The target was alkylmercury lyase from Mycobacteriales.

Target sequence: MMNLEILYVPGCPNAAVLDQRLRRAATGQPMELHIAHRVVEDVDRARVTGMAGSPTLLVDGRDPFAIPGQAPSLSCRLYPREDGGLDGAPSVAVLHEALFPLAARS

Starting nanobody, numbered sequentially along the chain: EVQLVESGGGLVQAGGSLRLSCAASGFTVGSYGMGWYRQAPGKQRVVVASIFIVDLELYPDSVKGRFTISRDNAKNTVYLQMNSLKPEDTAVYYCAKADYPGGKEAHWGQGTQVTVSS

Computed backbone of the complex, before any changes:
Amino acid sequence: MMNLEILYVPGCPNAAVLDQRLRRAATGQPMELHIAHRVVEDVDRARVTGMAGSPTLLVDGRDPFAIPGQAPSLSCRLYPREDGGLDGAPSVAVLHEALFPLAARS
Amino acid sequence: EVQLVESGGGLVQAGGSLRLSCAASGFTVGSYGMGWYRQAPGKQRVVVASIFIVDLELYPDSVKGRFTISRDNAKNTVYLQMNSLKPEDTAVYYCAKADYPGGKEAHWGQGTQVTVSS
Repeated sequence: MMNLEILYVPGCPNAAVLDQRLRRAATGQPMELHIAHRVVEDVDRARVTGMAGSPTLLVDGRDPFAIPGQAPSLSCRLYPREDGGLDGAPSVAVLHEALFPLAARS
Repeated sequence: EVQLVESGGGLVQAGGSLRLSCAASGFTVGSYGMGWYRQAPGKQRVVVASIFIVDLELYPDSVKGRFTISRDNAKNTVYLQMNSLKPEDTAVYYCAKADYPGGKEAHWGQGTQVTVSS
């Protein structure tokens, strides 16, 4: 079982998009997902929870999209697309690689 | 303990190329977001390349098309290929590792100097 947390600010439209894409990314996988939604309303809460913009995905407590220089933030978070553009949530393909990466690595 | 050691800097003429290397120890580079920062004299440290664990890359417009970040998981090393260098690229370049959870400040090394002469 994989524990996922979606951290988001009130009214963020991309939290639902992230949830939908996560479920699509896990389709056909033998892994059971548990997805929790956590509302984050201030910068101090963002710092404690690890929200680096809304929405943020934690996979078993870690943000698979963390890069250096990110800070706790209540702003909209942008994710790179494969074509070089930006999106309010990672694509289904990107989420699949983030969720199921380790068997192919070494 | 996490260590990052940058190398490959030097003096180069404008229009030239350099490849920076970042040897990592104490963690696996493929398991974290990695990046390159630079700091020119009297200026703040800014990001010039980032690579996600899923091998997507992010660049500011000032270097897009000229700089390429990559990594070699077998050698536990991150690279920055810098082409078409300009005098404004002169800076100390730092390799950095994302740290989680919390989005806190990254670990980075001692840096490597890049000087681009006109």

All structures were predicted, and every change in binding was computed from those structures rather than measured.

## Round 1: G35D, F52Q, G102L

The combination of G35D, F52Q and G102L ranked far lower than the starting sequence. In the binder, Phe52 of CDR2 had rested against target Phe65, Ile67 and Pro80, Gly35 of CDR1 had grazed target Pro68, and Gly102 of CDR3 had lacked a steady partner. The variant yielded no reliable complex. Polar groups may have suited this nonpolar surface poorly, but their effects were not separated.

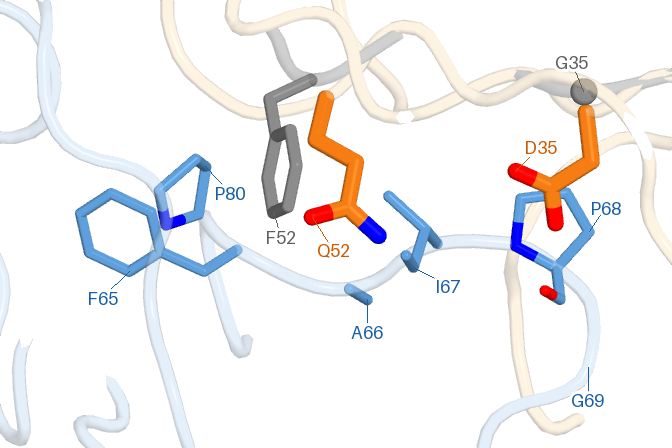
F52Q and G35D overlaid on the parent pose, with old side chains gray, new ones orange and target residues, including Phe65, Ile67, Pro68 and Pro80, blue. Throughout, dashed lines are the polar contacts of just the one model drawn; only those that persist from model to model count as bonds in the text.

## Round 2: M34I

M34I alone was predicted to impair binding severely. Binder Met34 had only brushed target Pro68, and the isoleucine variant could not be placed with confidence. So slight a contact hardly explained the loss; a β-branched residue may have altered the shape of CDR1.

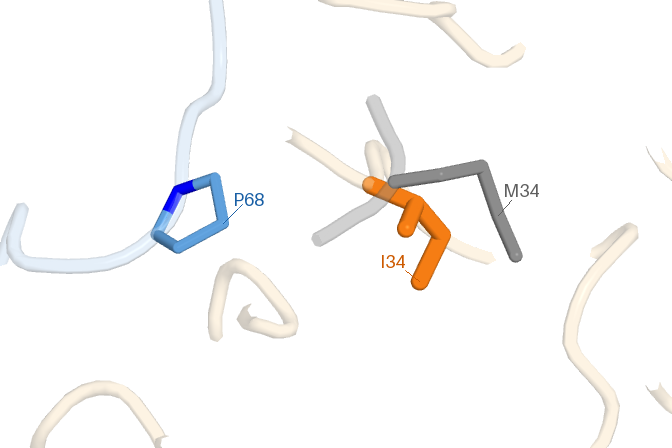
M34I beside target Pro68.

## Round 3: F52L, A98V, A106V

With F52L, A98V and A106V, computed binding went down sharply. No dependable pose emerged. Leucine removed the binder ring facing target Phe65, Ile67 and Pro80, while valine added bulk where binder Ala98 had fitted against target Ala66, Ile67 and Pro68. Either could have spoiled the fit, although the change at binder Ala106, which had no regular contact, could not be excluded.

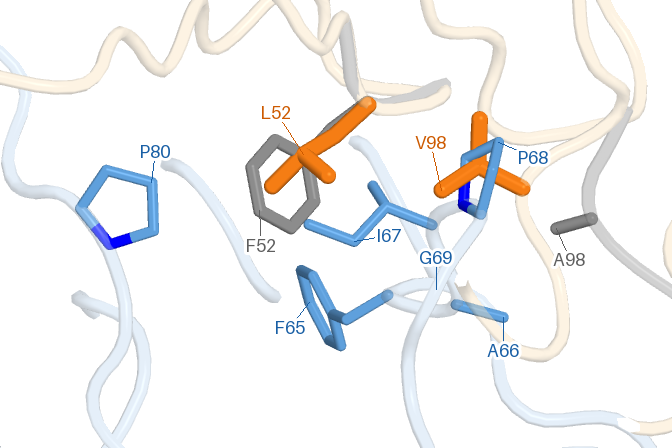
F52L and A98V overlaid on the parent pose, near target Phe65 through Gly69 and Pro80.

## Round 4: K104F

K104F scored above the starting sequence. Binder Lys104, in CDR3, had made no lasting contact, whereas phenylalanine settled against target Arg47, Gly50, Ala52, Gln70, Ala71 and Pro72. A flat, nonpolar ring probably covered this patch better than a flexible, charged chain.

Elsewhere, binder Leu58 reached target Pro80, and the backbones of binder Pro101 and Gly102 formed hydrogen bonds to target Asp63 and Gln70, respectively, although binder Tyr100 left target Ala66. This variant became the parent sequence.

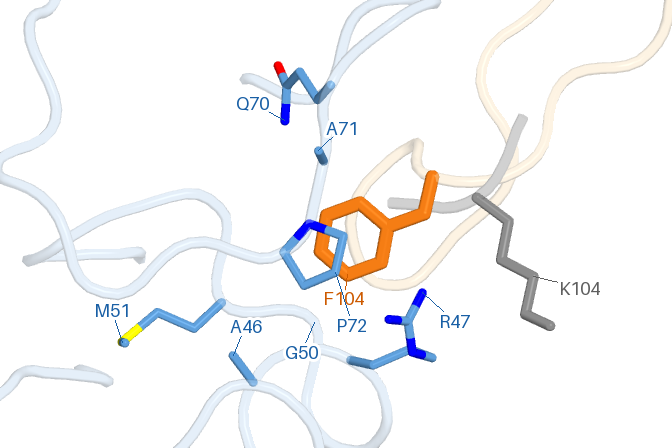
K104F among target Arg47, Gly50, Gln70, Ala71 and Pro72.

## Round 5: G30D, S31K, G35R

Together, G30D, S31K and G35R scored far below the parent sequence. Binder Gly30 and Ser31 had not consistently met the target, while Gly35 had lain at the edge of target Pro68. Arginine may have been too large for that space, but without a credible pose the cause remained uncertain.

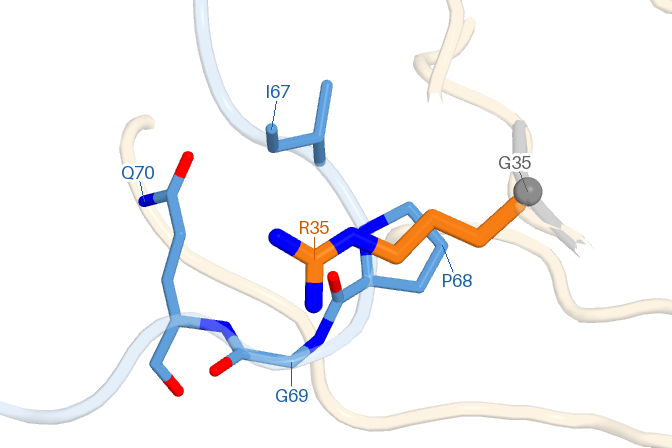
G35R overlaid on the parent pose, near target Ile67 through Gln70.

## Round 6: F52Y, E57T, G102P

F52Y, E57T and G102P were jointly predicted to improve binding. Binder Tyr52 preserved the ring's contacts with target Phe65, Ile67 and Pro80, and binder Thr57 skimmed Pro80, where glutamate had made no steady contact. Binder Pro102 exchanged glycine's hydrogen bond to target Gln70 for glancing contact with target Arg47 and Val48.

Binder Leu58 also lost target Pro80, and binder Pro101 lost its backbone bond to target Asp63. The contacts thus offered no clear explanation, and no single mutation could be credited. All three were carried forward.

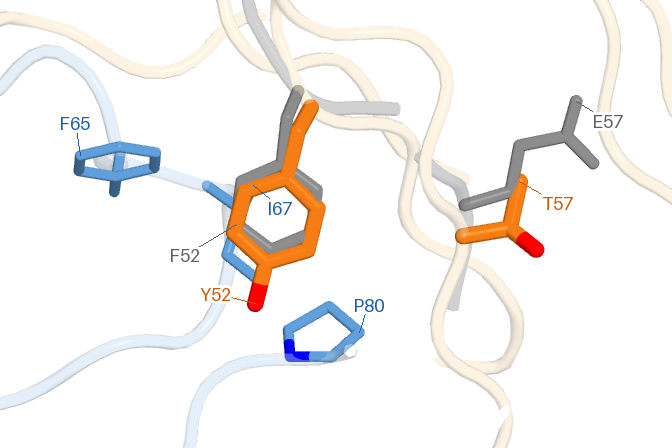
F52Y and E57T with target Phe65, Ile67 and Pro80.

## Round 7: D55G

After D55G, computed binding went up. Neither residue at this CDR2 position steadily touched the target, although binder Tyr100 gained a hydrogen bond to the backbone of target Ile67 and withdrew from target Asp63. The benefit was probably indirect: glycine could have eased a turn in the loop or removed an unfavorable charge. The mutation joined the parent sequence.

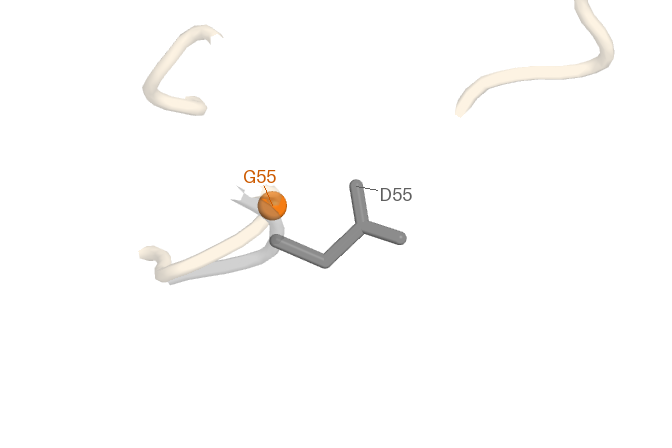
D55G, with no target residue near enough to be drawn.

## Round 8: Y52T, L56Y, P101R

A variant bearing Y52T, L56Y and P101R ranked far lower than the parent sequence. Binder Thr52 retained target Phe65 but lost Ile67 and Pro80. Binder Tyr56 kept leucine's contacts with target Pro80 and Val94, adding a hydrogen bond to the Pro80 backbone. Binder Arg101 traded proline's contacts with target Leu58 and Arg62 for packing and a hydrogen bond at target Thr49, while binder Tyr100 lost its bond to target Gln70. The new hydrogen bonds apparently did not repay these losses.

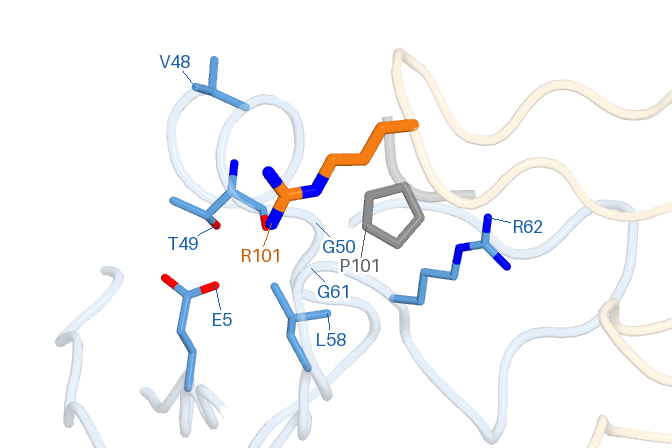
P101R near target Thr49, Leu58 and Arg62.

## Round 9: Y52S

Y52S by itself sent computed binding steeply down. Like threonine, serine reached target Phe65 but neither Ile67 nor Pro80. Hydrogen bonds appeared elsewhere, including one from binder Tyr32 to target Arg62, while binder Val54 and Pro101 lost target Glu97 and Arg62, respectively. This isolated mutation suggested that position 52 needed a large ring to span the hydrophobic patch.

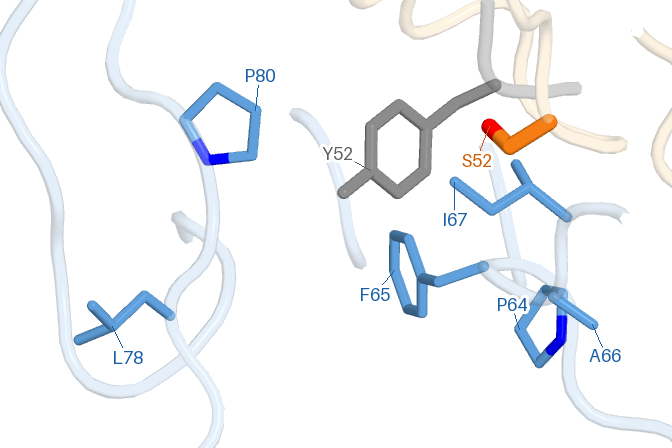
Y52S facing target Phe65, Ile67 and Pro80.

## Round 10: S50A, L56I, F104Y

The set S50A, L56I and F104Y was predicted to impair binding greatly. Binder Ser50 had contacted target Ile67, binder Leu56 had met target Pro80 and Val94, and binder Phe104 had covered the patch around target Gly50 and Pro72. No convincing complex remained to show whether a lost hydroxyl, a shifted branch or an added hydroxyl mattered most. Chemical similarity had not guaranteed a fit.

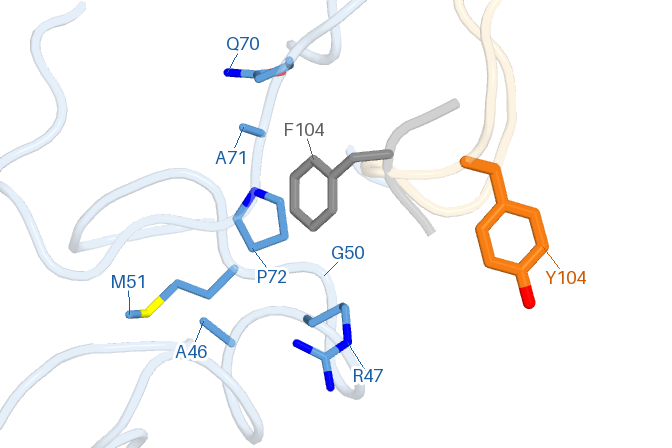
F104Y among target Arg47, Gly50, Met51, Ala71 and Pro72.

## Round 11: G35I

G35I scored far below the parent sequence. Binder Gly35 had just reached target Pro68, and isoleucine left the binding mode unresolved. The value of glycine probably lay in the room it left for the target loop.

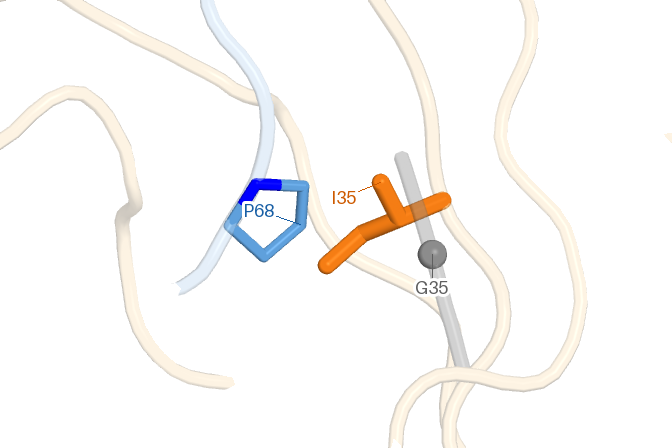
G35I next to target Pro68.

## Round 12: G35L

With G35L, the design ranked much lower. Leucine branches farther from the backbone than isoleucine, yet it too gave no trustworthy pose. Every variant replacing binder Gly35 had now fared badly, which pointed to crowding near target Pro68 regardless of side-chain shape.

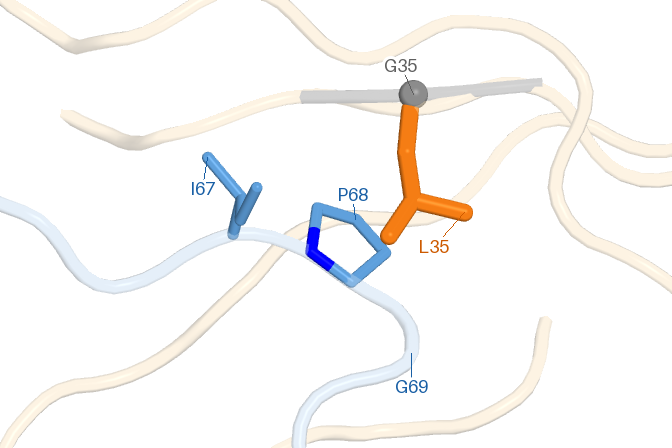
G35L overlaid on the parent pose, beside target Ile67, Pro68 and Gly69.

## Round 13: I53G, A98L, F104P

Combining I53G, A98L and F104P drove computed binding far down. The mutations removed the binder side chain lying on target Pro64, enlarged the one facing target Ala66 through Pro68, and replaced the aromatic ring beside target Pro72. Lost packing and crowding were both plausible, but no reliable structure distinguished them.

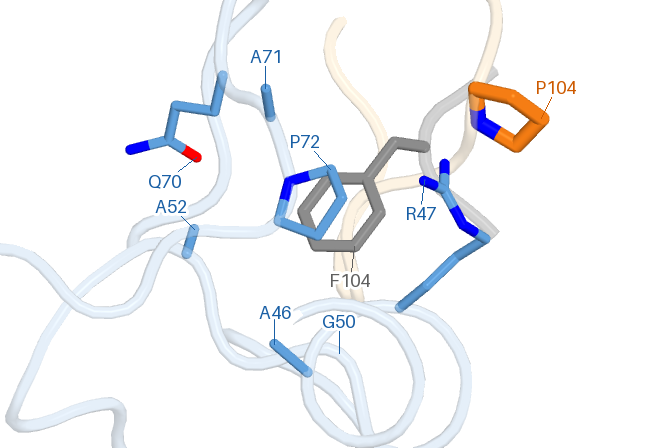
F104P overlaid on the parent pose, near target Arg47, Gly50, Ala52 and Pro72.

## Round 14: S31K

S31K ranked about level with the parent sequence and was not retained. Binder Ser31 had lightly touched target Arg62, and lysine found no steady partner. Binder Tyr100 regained target Asp63 while losing its bond to the target Ile67 backbone. This tolerance suggested that S31K had not been the main cause of the loss in round 5, although the parent sequence had since changed.

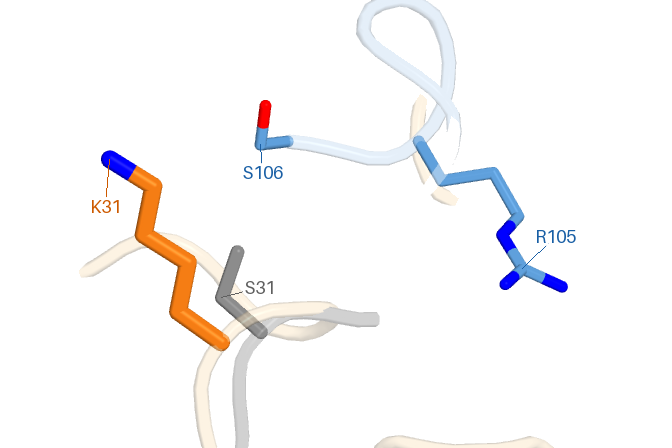
S31K with target Arg105 and Ser106.

## Round 15: G33A

G33A was predicted to impair binding heavily. Binder Gly33 had skirted target Ala66, Ile67 and Pro68, and one added methyl group left the complex poorly defined. Either space was very tight or CDR1 depended on a backbone conformation favored by glycine.

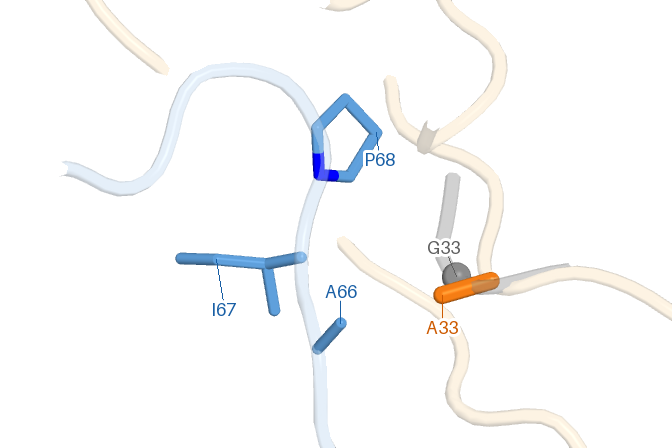
G33A beside target Ala66, Ile67 and Pro68.

## Round 16: Y100W

Y100W left computed binding essentially unchanged. Binder Tyr100 had lain against target Ala66 and Gln70, with hydrogen bonds to Gln70 and the Ile67 backbone. Tryptophan instead leaned on target Arg62 and Asp63, apparently an even exchange. The parent sequence kept tyrosine.

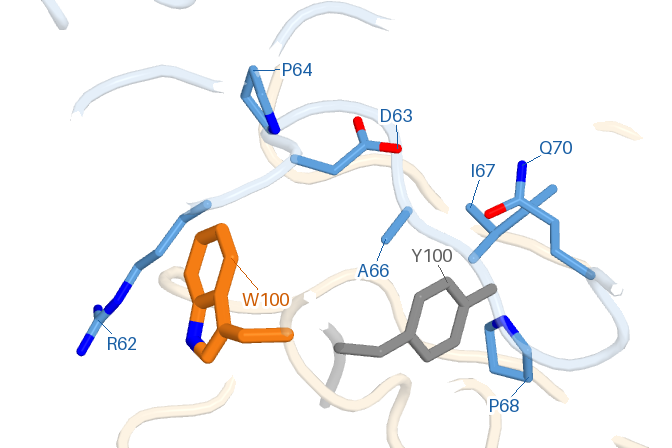
Y100W among target Arg62, Asp63, Ala66, Ile67 and Gln70.

## Round 17: G33M, A98F, P101W

The variant with G33M, A98F and P101W scored far below the parent sequence. It could not be positioned reliably. Binder Gly33 and Ala98 had both faced target Ala66 through Pro68, so enlarging them probably obstructed that loop. The effect of replacing binder Pro101, which had rested on target Leu58 and Arg62, could not be separated.

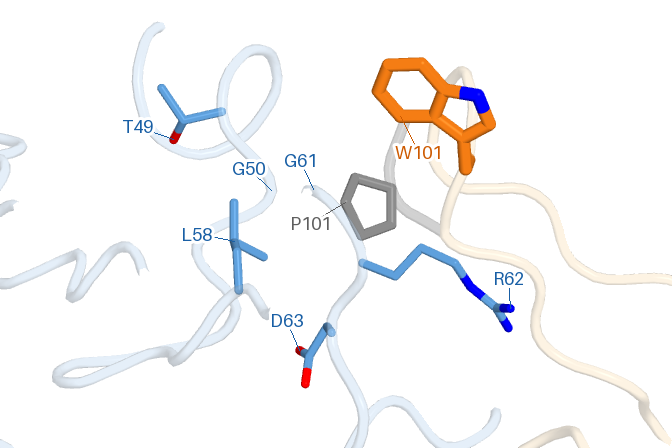
P101W overlaid on the parent pose, near target Thr49, Leu58 and Arg62.

## The final design

The best design, from round 7, carried F52Y, D55G, E57T, G102P and K104F. It ranked far higher than the starting sequence, and its interface was predicted with confidence.

Final sequence: EVQLVESGGGLVQAGGSLRLSCAASGFTVGSYGMGWYRQAPGKQRVVVASIYIVGLTLYPDSVKGRFTISRDNAKNTVYLQMNSLKPEDTAVYYCAKADYPPGFEAHWGQGTQVTVSS

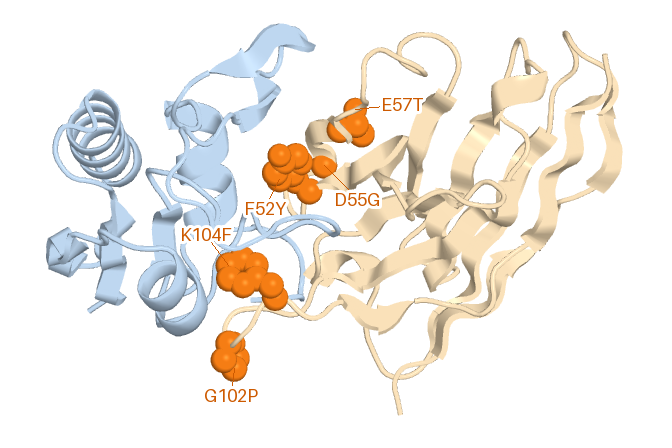
The final complex, with the target pale blue, the binder pale orange and side chains differing from the start as orange spheres.

The predictions favored a binder that enclosed the target loop from Pro64 to Pro72 with aromatic rings and small residues. Binder position 52 called for tyrosine or phenylalanine across target Phe65, Ile67 and Pro80, and position 104 for phenylalanine near target Gly50 and Pro72. Position 100 accepted tyrosine or tryptophan, and position 55 preferred glycine to aspartate. Binder Ile53, Val54, Leu56 and Pro101 supplied nonpolar packing, while framework Tyr37 hydrogen-bonded to the backbone of target Gly69.

Around target Pro68, the predictions favored keeping binder Gly33, Met34 and Gly35 and, on the weaker evidence of combined mutations, Ala98. They disfavored adding bulk beside that loop or exchanging the ring at position 52 for a small polar side chain, even when new hydrogen bonds formed elsewhere.